Mutating a nanobody against the anti-sigma F factor antagonist

The target is the anti-sigma F factor antagonist from unclassified Bacillota: MPKACFLKEDALQERTFRLDATSSANASGGDKLKVQTRKVGASLVVRLSGELDLATAEIFRRTVDAQLAKDGCSNLILVLKNVTFIDSSGIGAILGRYRLIRERQGRVIATGLRPAVRRVLEMSGVLRVVETAETEQQALESL

The starting nanobody, numbered sequentially along its chain: QVQLQESGGGLVQPGGSLRLSCAASGTISSIIYMGWYRQAPGKERELVASIFIGGPTEYAESVEGRFTISRDNVKNTLYLQMNSLKPEDTAMYYCRDIVDDSWGQGTQVTVSS

Structure prediction before any mutation:
């Protein structure tokens, strides 16, 4: 079992461990995608809203990579319930984060997939390596 | 990072064929998902075809049935076989390691009578 984001001392404190919405990283570049992050134990929870495509994938990549470097989380939970569109660039960005997490012996779990987005991820083969859960809580419990 | 070099573009008549090649080098052990993109004058860059390690492929609707993406894992080379070419296929074609977000320099394809 991966340890909590132990590498950062703040992650072990009760305040850091409880991670609330006020600790989210907000990224805005390109109005089509919002990225929010929070740390829960050993997991980085990333909430995406909007479209994840060629124009916006960099925002997602930079935000997640910065938080993974800062917090040292070993697992990644992608909350995609507000993602309305995803293309090859979005898929590639997710797979790049999968690669980073696997180097840390962790897991990537996607939640809240809308039917259209689920179909794209299924047809592309992403779900062969990225796990799914119905809810964020279920994802956290499986880790 | 992966380094990509395209070749095989050129001028061809409608109905003709071309095969594009993309040689990959560098940290090629990270290659999972690659694709060919194209950009016609005045248009946004768009996906033409993509291929996952292990086989799954996808195609833009406009090229399905006419184009075929493939990989040679021994040569670390990505191919795009383009048949039944049309004037609307005229564009700069780019090879991309989609996961690494690495792009080649592009190769021009021009379909004109």
């Amino acid at each position: 079992m991966p340890k909590a984001c132990f590498l950062k001392e703040d992650a072990l404190q009760e305040r850091t461990f409880r991670l609330d919405a006020t600790s989210s990283a907000n990224a805005s570049g390109g109005d089509k995608l919002k990225v929010q992050t929070r740390k829960v134990g050993a997991s980085l929870v990333v909430r995406l809203s909007g479209e994840l495509d060629l124009a916006t994938a960099e925002i997602f990549r930079r935000t997640v990579d910065a938080q993974l470097a800062k917090d040292g989380c070993s697992n990644l939970i992608l909350v995609l319930k507000n993602v309305t569109f995803i293309d090859s660039s979005g898929i590639g960005a997710i797979l790049g984060r999968y690669r980073l997490i696997r180097e840390r012996q962790g897991r990537v779990i996607a939640t809240g997939l809308r039917p259209a987005v689920r179909r794209v991820l299924e047809m592309s083969g992403v779900l062969r390596v990225v796990e799914t859960a119905e809810t964020e809580q279920q994802a956290l419990e499986s880790l | 990072q992966v380094q990509l070099q395209e070749s095989g573009g050129g001028l061809v008549q409608p109905g003709g064929s071309l095969r594009l090649s993309c040689a990959a080098s560098g940290t090629i052990s990270s290659i999972i998902y690659m694709g060919w993109y194209r950009q016609a004058p005045g248009k946004e860059r768009e996906l033409v075809a993509s291929i996952f390690i292990g086989g799954p492929t996808e195609y833009a609707e406009s090229v399905e049935g006419r184009f075929t993406i493939s990989r040679d894992n021994v040569k670390n080379t990505l191919y795009l076989q383009m048949n039944s070419l049309k004037p609307e296929d005229t564009a700069m074609y780019y090879c991309r390691d989609i996961v690494d977000d690495s792009w080649g320099q592009g190769t021009q394809v021009t379909v004109s009578s």

Nothing was measured here; all structures and effects on binding are model predictions.

Round 1. If I had to sum up the prediction for R96W/I98Y/D101E, it would be "much worse" than the parent sequence, our best design so far. The binder's Arg96 hydrogen-bonds to target Ser89, Ile98 rests on target Ser88, and Asp101 forms a salt bridge with target Arg61. The variant cannot be placed reliably, and any of the three changes could be responsible.

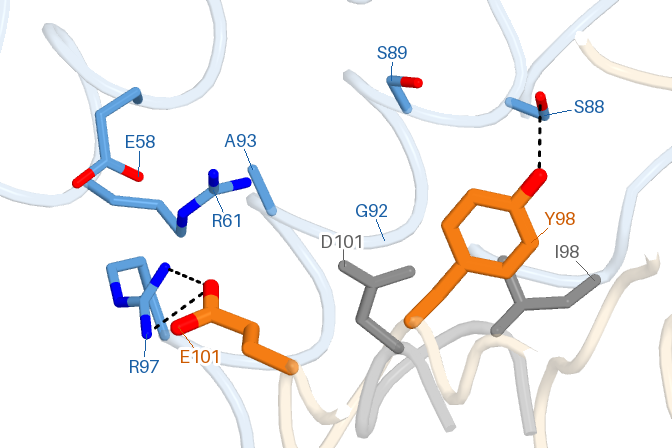
I98Y and D101E near target Glu58, Arg61, Ser88 and Ser89, with old side chains gray, new ones orange and target residues blue. Throughout, dashed lines are the polar contacts of just the one model drawn; the text follows the consensus of the predictions, so the two can differ.

Round 2. Bearing G54L, the binder is predicted to bind less strongly. Its Gly54, in CDR2, has no steady target contact, and the leucine variant's position is uncertain. The contacts offer no explanation, though a branched side chain may suit this loop poorly.

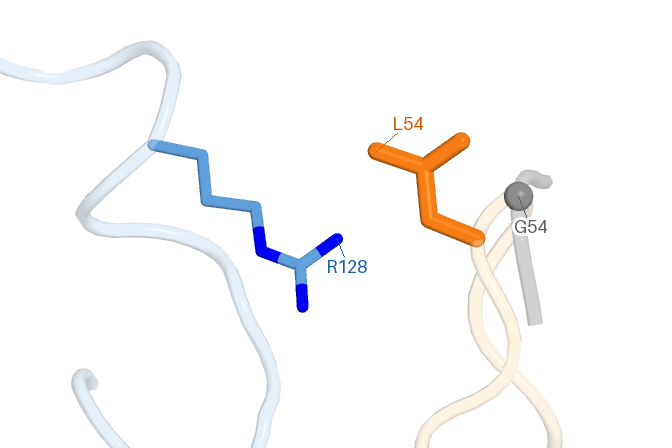
G54L beside target Arg128.

Round 3. Against the parent sequence, Y33K is predicted to make a far poorer binder. Tyr33, in CDR1, lies against target Ser88, Ile91 and Leu95. With lysine, no convincing complex emerges, perhaps because this largely nonpolar patch cannot satisfy a charge.

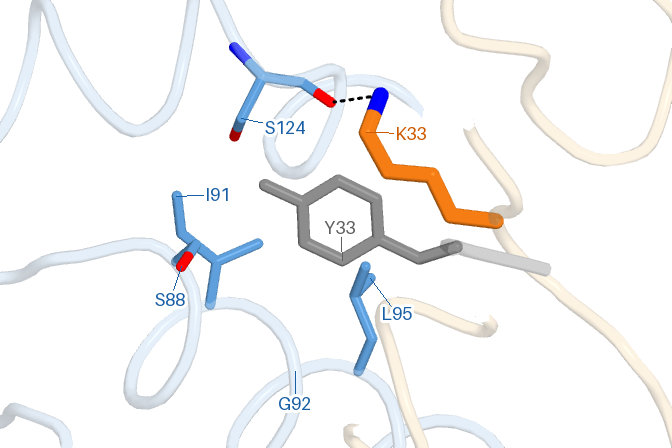
Y33K with target Ser88, Ile91 and Leu95.

Round 4. Summed up briefly, the forecast for F52W/E58P/R96K is "much worse". The binder's Phe52 covers target Ile91, Leu95, Ser124 and Gly125, its Glu58 grazes target Met123, and Arg96 bonds to target Ser89. The variant has no dependable placement. A larger ring, a constrained backbone or altered hydrogen bonding could each be the cause.

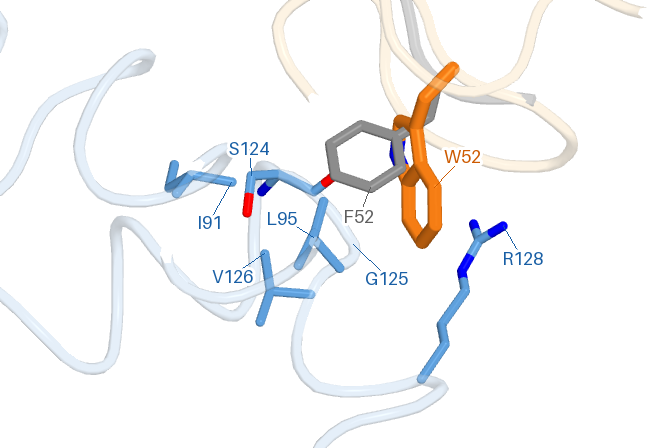
F52W laid onto the earlier design's pose, near target Ile91, Leu95, Ser124 and Gly125.

Round 5. With E58W, the binder is expected to hold the target more strongly, so this becomes the parent sequence. Like the glutamate, the CDR2 tryptophan only brushes target Met123, so any benefit seems indirect. The binder shifts: its Ile32 reaches target Leu95 and Phe52 reaches target Val126, while Tyr33 and Leu47 leave target Ser88. Its Arg96 also moves away from the like charge of target Arg61.

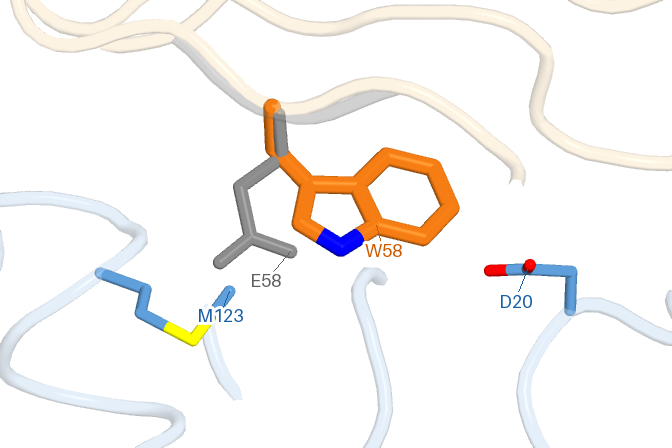
E58W near target Asp20 and Met123, with the old binder laid onto the new pose.

Round 6. Compared with the new parent sequence, D100Y is predicted to leave a much weaker binder. Asp100, in CDR3, forms a salt bridge with target Arg99. Neutral tyrosine cannot replace that charge pairing, which plausibly explains why the variant finds no clear binding position.

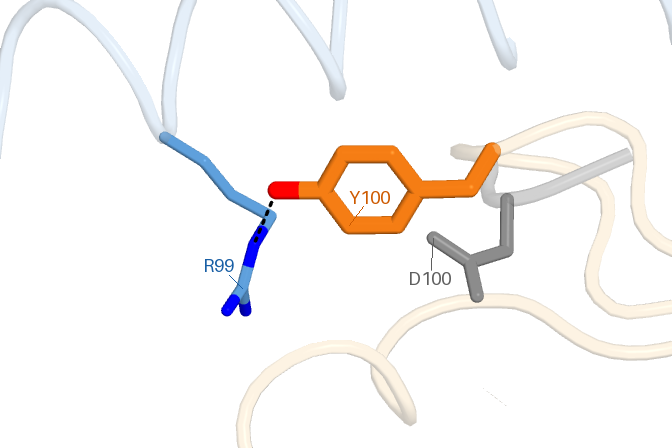
D100Y beside target Arg99.

Round 7. My summary of the prediction for P56W is "far worse". Pro56, in CDR2, leans on target Arg128, and the tryptophan variant cannot be docked with confidence. The binder, as it currently sits, may lack room for so large a ring.

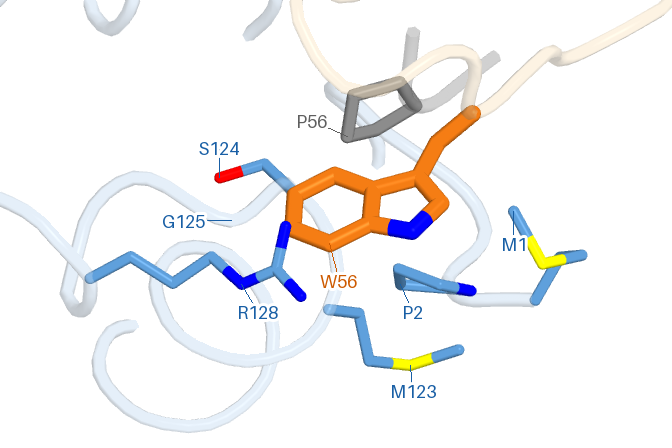
P56W near target Met123, Ser124, Gly125 and Arg128.

Round 8. Bearing Y33K, now alongside Trp58, the binder is predicted to bind far less strongly. Tyr33 still contacts target Ile91 and Leu95, and lysine again leaves the complex unresolved. The repeat supports the idea that these hydrocarbon side chains are poor neighbours for a charge.

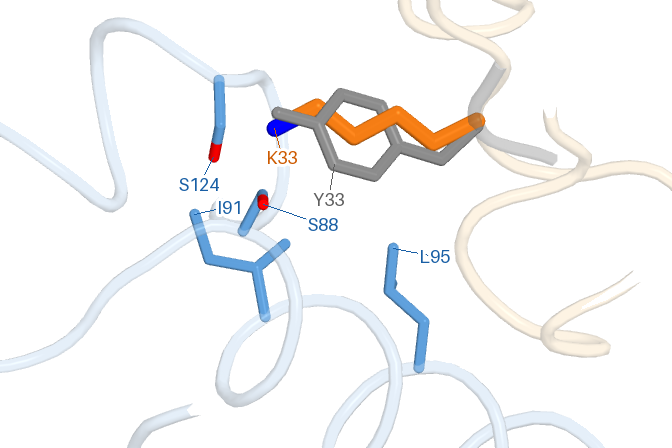
Y33K laid onto the earlier design's pose, near target Ile91 and Leu95.

Round 9. Relative to the parent sequence, T57D is expected to give a far poorer binder. Thr57, in CDR2, makes no consistent contact with the target, yet the aspartate variant has no trustworthy placement. The contacts do not explain this result.

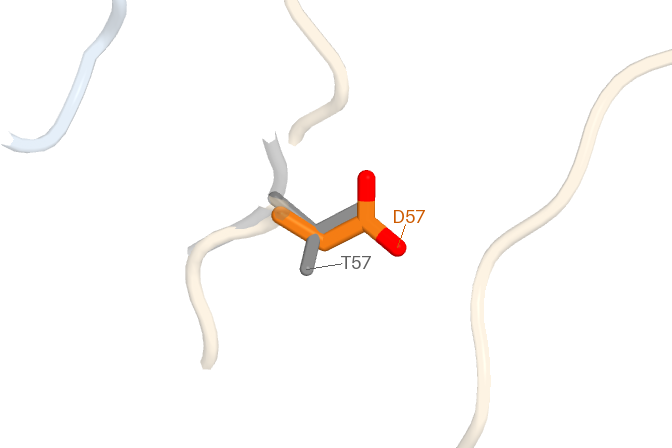
T57D laid onto the earlier design's pose, with no target residue close enough to be drawn.

Round 10. Put briefly, the computed verdict on F52S/V99F is "much worse". The binder's Phe52 spans target Leu95, Gly125, Val126, Arg128 and Val129, and its Val99 also meets Leu95. No reliable complex forms. Serine would give up broad nonpolar contact and phenylalanine might crowd Leu95, but the two effects cannot be separated.

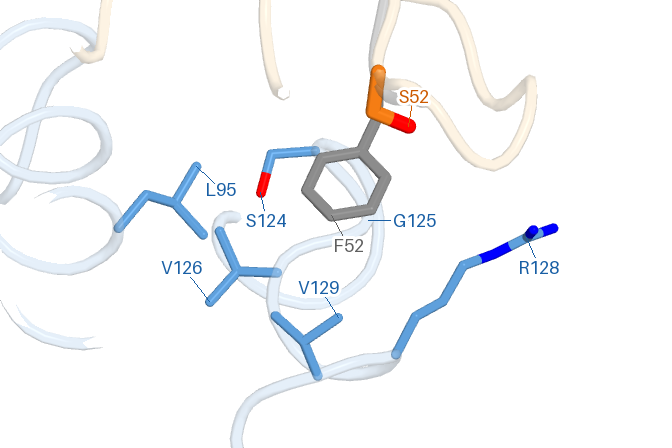
F52S laid onto the earlier design's pose, near target Leu95, Gly125, Val126, Arg128 and Val129.

Round 11. Carrying I98R, the binder is predicted to attach much less strongly. Ile98, in CDR3, sits against target Ser88, whereas the arginine variant has no settled position. A long, charged side chain may be hard to accommodate against this helix.

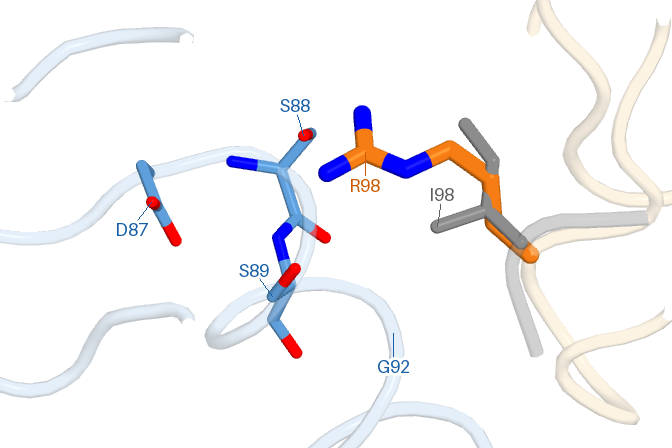
I98R laid onto the earlier design's pose, near target Asp87, Ser88, Ser89 and Gly92.

Round 12. Against the parent sequence, T57F is predicted to make a better binder, and it is carried forward. Threonine had no steady partner, and phenylalanine just skims target Pro2, while the binder's Phe52 loses target Val126. These small changes hardly explain the gain, although the position evidently takes an aromatic ring better than aspartate.

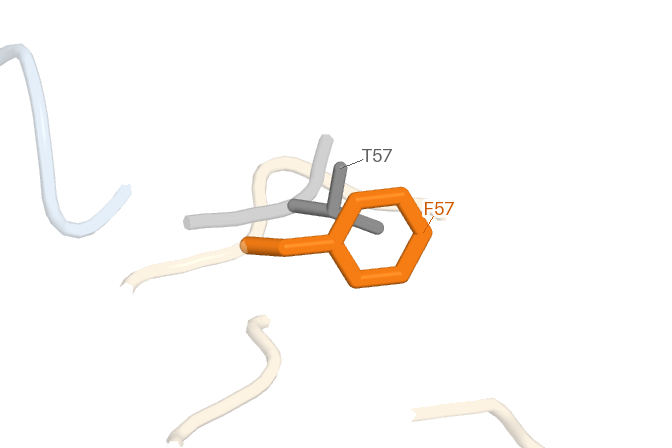
T57F, with no target residue close enough to be drawn.

Round 13. If I had to sum up the forecast for G54S/I98F/D100Y, it would be "far worse". In the parent sequence, Gly54 makes a backbone hydrogen bond to target Arg128, Ile98 meets target Ser88, and Asp100 pairs with target Arg99. The variant's placement is unreliable. D100Y is the likeliest culprit, since it was strongly disfavored alone.

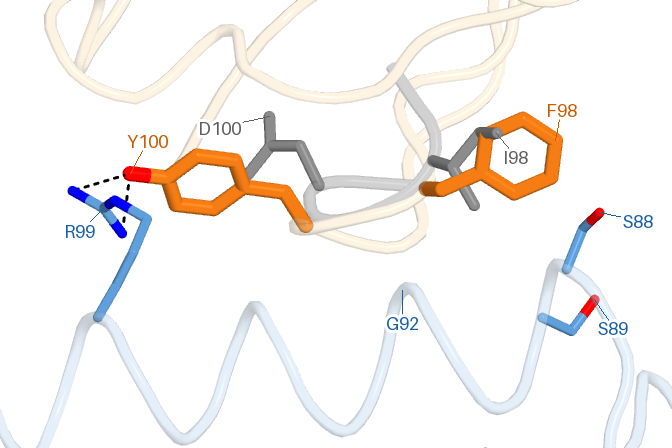
I98F and D100Y near target Ser88, Ser89, Gly92 and Arg99.

Round 14. With P56W added to a parent sequence that now includes Phe57, the binder is expected to bind far less strongly. Pro56 nestles against target Ser124, Gly125 and Arg128. Tryptophan again yields no credible complex, consistent with limited space in this arrangement.

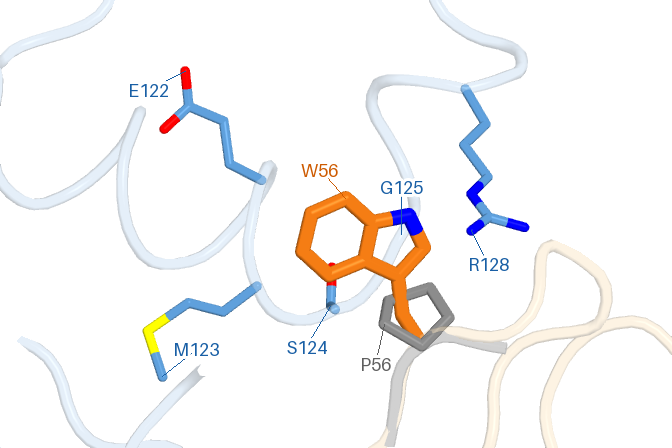
P56W laid onto the earlier design's pose, near target Ser124, Gly125 and Arg128.

Round 15. Compared with the parent sequence, I53S/G54S/I98F is predicted to give a better binder, and all three mutations stay. Ser53 lightly touches target Arg128, where isoleucine had no steady contact. Ser54 loses glycine's backbone bond to Arg128, and Phe98 keeps the contact with target Ser88. As the binder shifts, its Ser29 replaces Ser30 in bonding to target Arg99, and its Ile31 reaches target Leu95. No single mutation can take the credit, but the result further implicates D100Y in round 13.

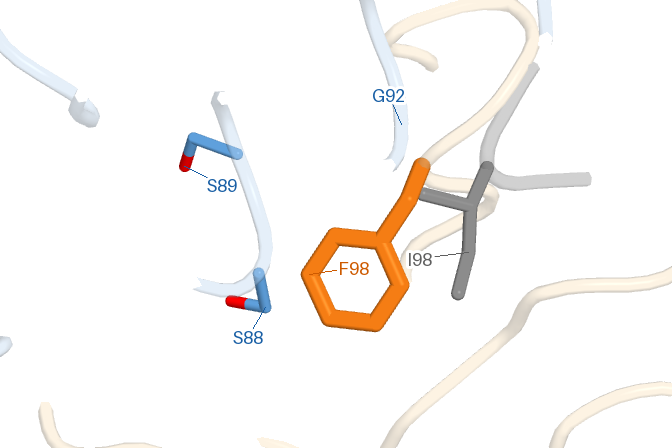
I98F near target Ser88, Ser89 and Gly92.

Round 16. In a word, the prediction for I28T is "worse". Neither side chain at this CDR1 position steadily contacts the target, but the binder moves. Its Gly55 loses a backbone hydrogen bond to target Arg128, and Pro56 leaves target Ser124 and Gly125. Ile28 may therefore help position the binder indirectly.

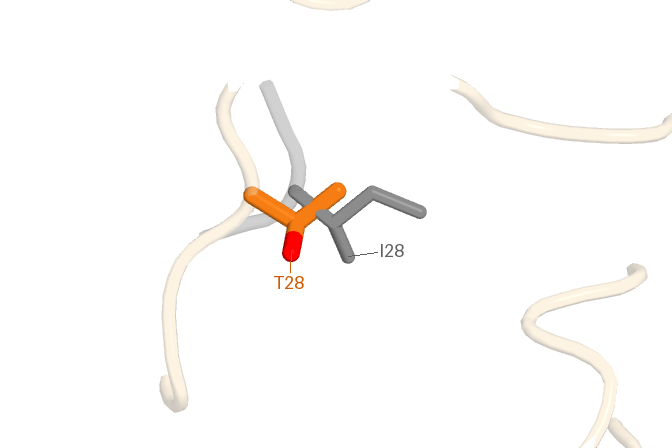
I28T, with no target residue close enough to be drawn.

Round 17. Bearing Y33A/P56W, the binder is predicted to bind more strongly, and both mutations are kept. Tyr33 covered target Ser88, Ile91, Gly92 and Leu95, whereas alanine only brushes Leu95. Pro56 touched target Ser124 and Gly125, whereas tryptophan spreads across the largely nonpolar Ala4, Phe6, Val120, Met123 and Ser124.

The binder repositions, and its Tyr37 and Ser50 gain hydrogen bonds to target Ser89 and Ser88, respectively. Its Phe52 trades target Leu95 for Ile91, and Ser29 leaves target Arg99. Removing the tyrosine may permit a fit that accommodates the tryptophan, although the round 15 mutations are also new since P56W was tried alone.

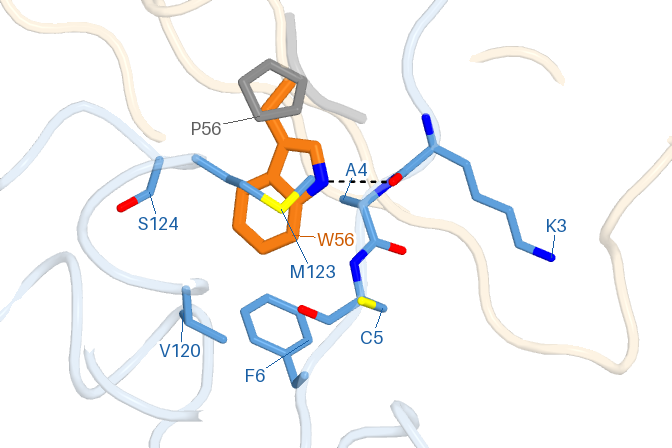
P56W near target Ala4, Phe6, Val120, Met123 and Ser124, with the old binder laid onto the new pose.

The best design carries Y33A/I53S/G54S/P56W/T57F/E58W/I98F and is predicted to bind far better than the starting nanobody, through a confidently modelled interface: QVQLQESGGGLVQPGGSLRLSCAASGTISSIIAMGWYRQAPGKERELVASIFSSGWFWYAESVEGRFTISRDNVKNTLYLQMNSLKPEDTAMYYCRDFVDDSWGQGTQVTVSS

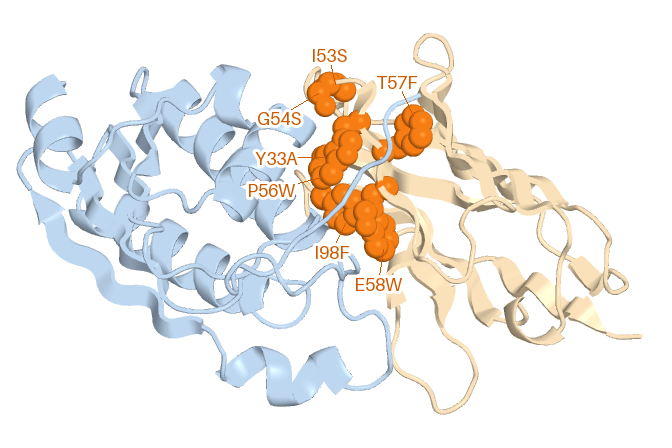
The whole final complex, with the target pale blue, the binder pale orange and side chains that differ from the start as orange spheres.

For this target, the predictions favor an aromatic CDR2 supported by polar contacts. The binder's Phe52 and Trp56 cover the surface around target Phe6, Ile91, Val120, Met123 and Ser124. Its Trp58 adds target Ala4, Phe6 and Arg18, and Phe57 reaches target Met1. Elsewhere, nonpolar side chains suit the target's helical surface, with the binder's Ile31 and Val99 on Leu95 and its Phe98 on Ser88 and Ser89.

The favored design supplies hydrogen bonds from binder Tyr37, Ser50 and Arg96 to target Ser88 and Ser89, and from Ser54 to the target backbone at Met123 and Ser124. Acidic side chains answer the target's positive charges: binder Asp100 pairs with Arg99, Asp101 with Arg61, and Glu64 with Lys3. Of these three acids, only Asp100 was tested alone.

The predictions argue against tyrosine in place of binder Asp100, and against lysine at binder position 33, arginine at 98 and aspartate at 57. Less strongly, they disfavor leucine at 54 and threonine at 28. They favor tryptophan at 56 only in context, here with alanine at 33 and the earlier mutations in place.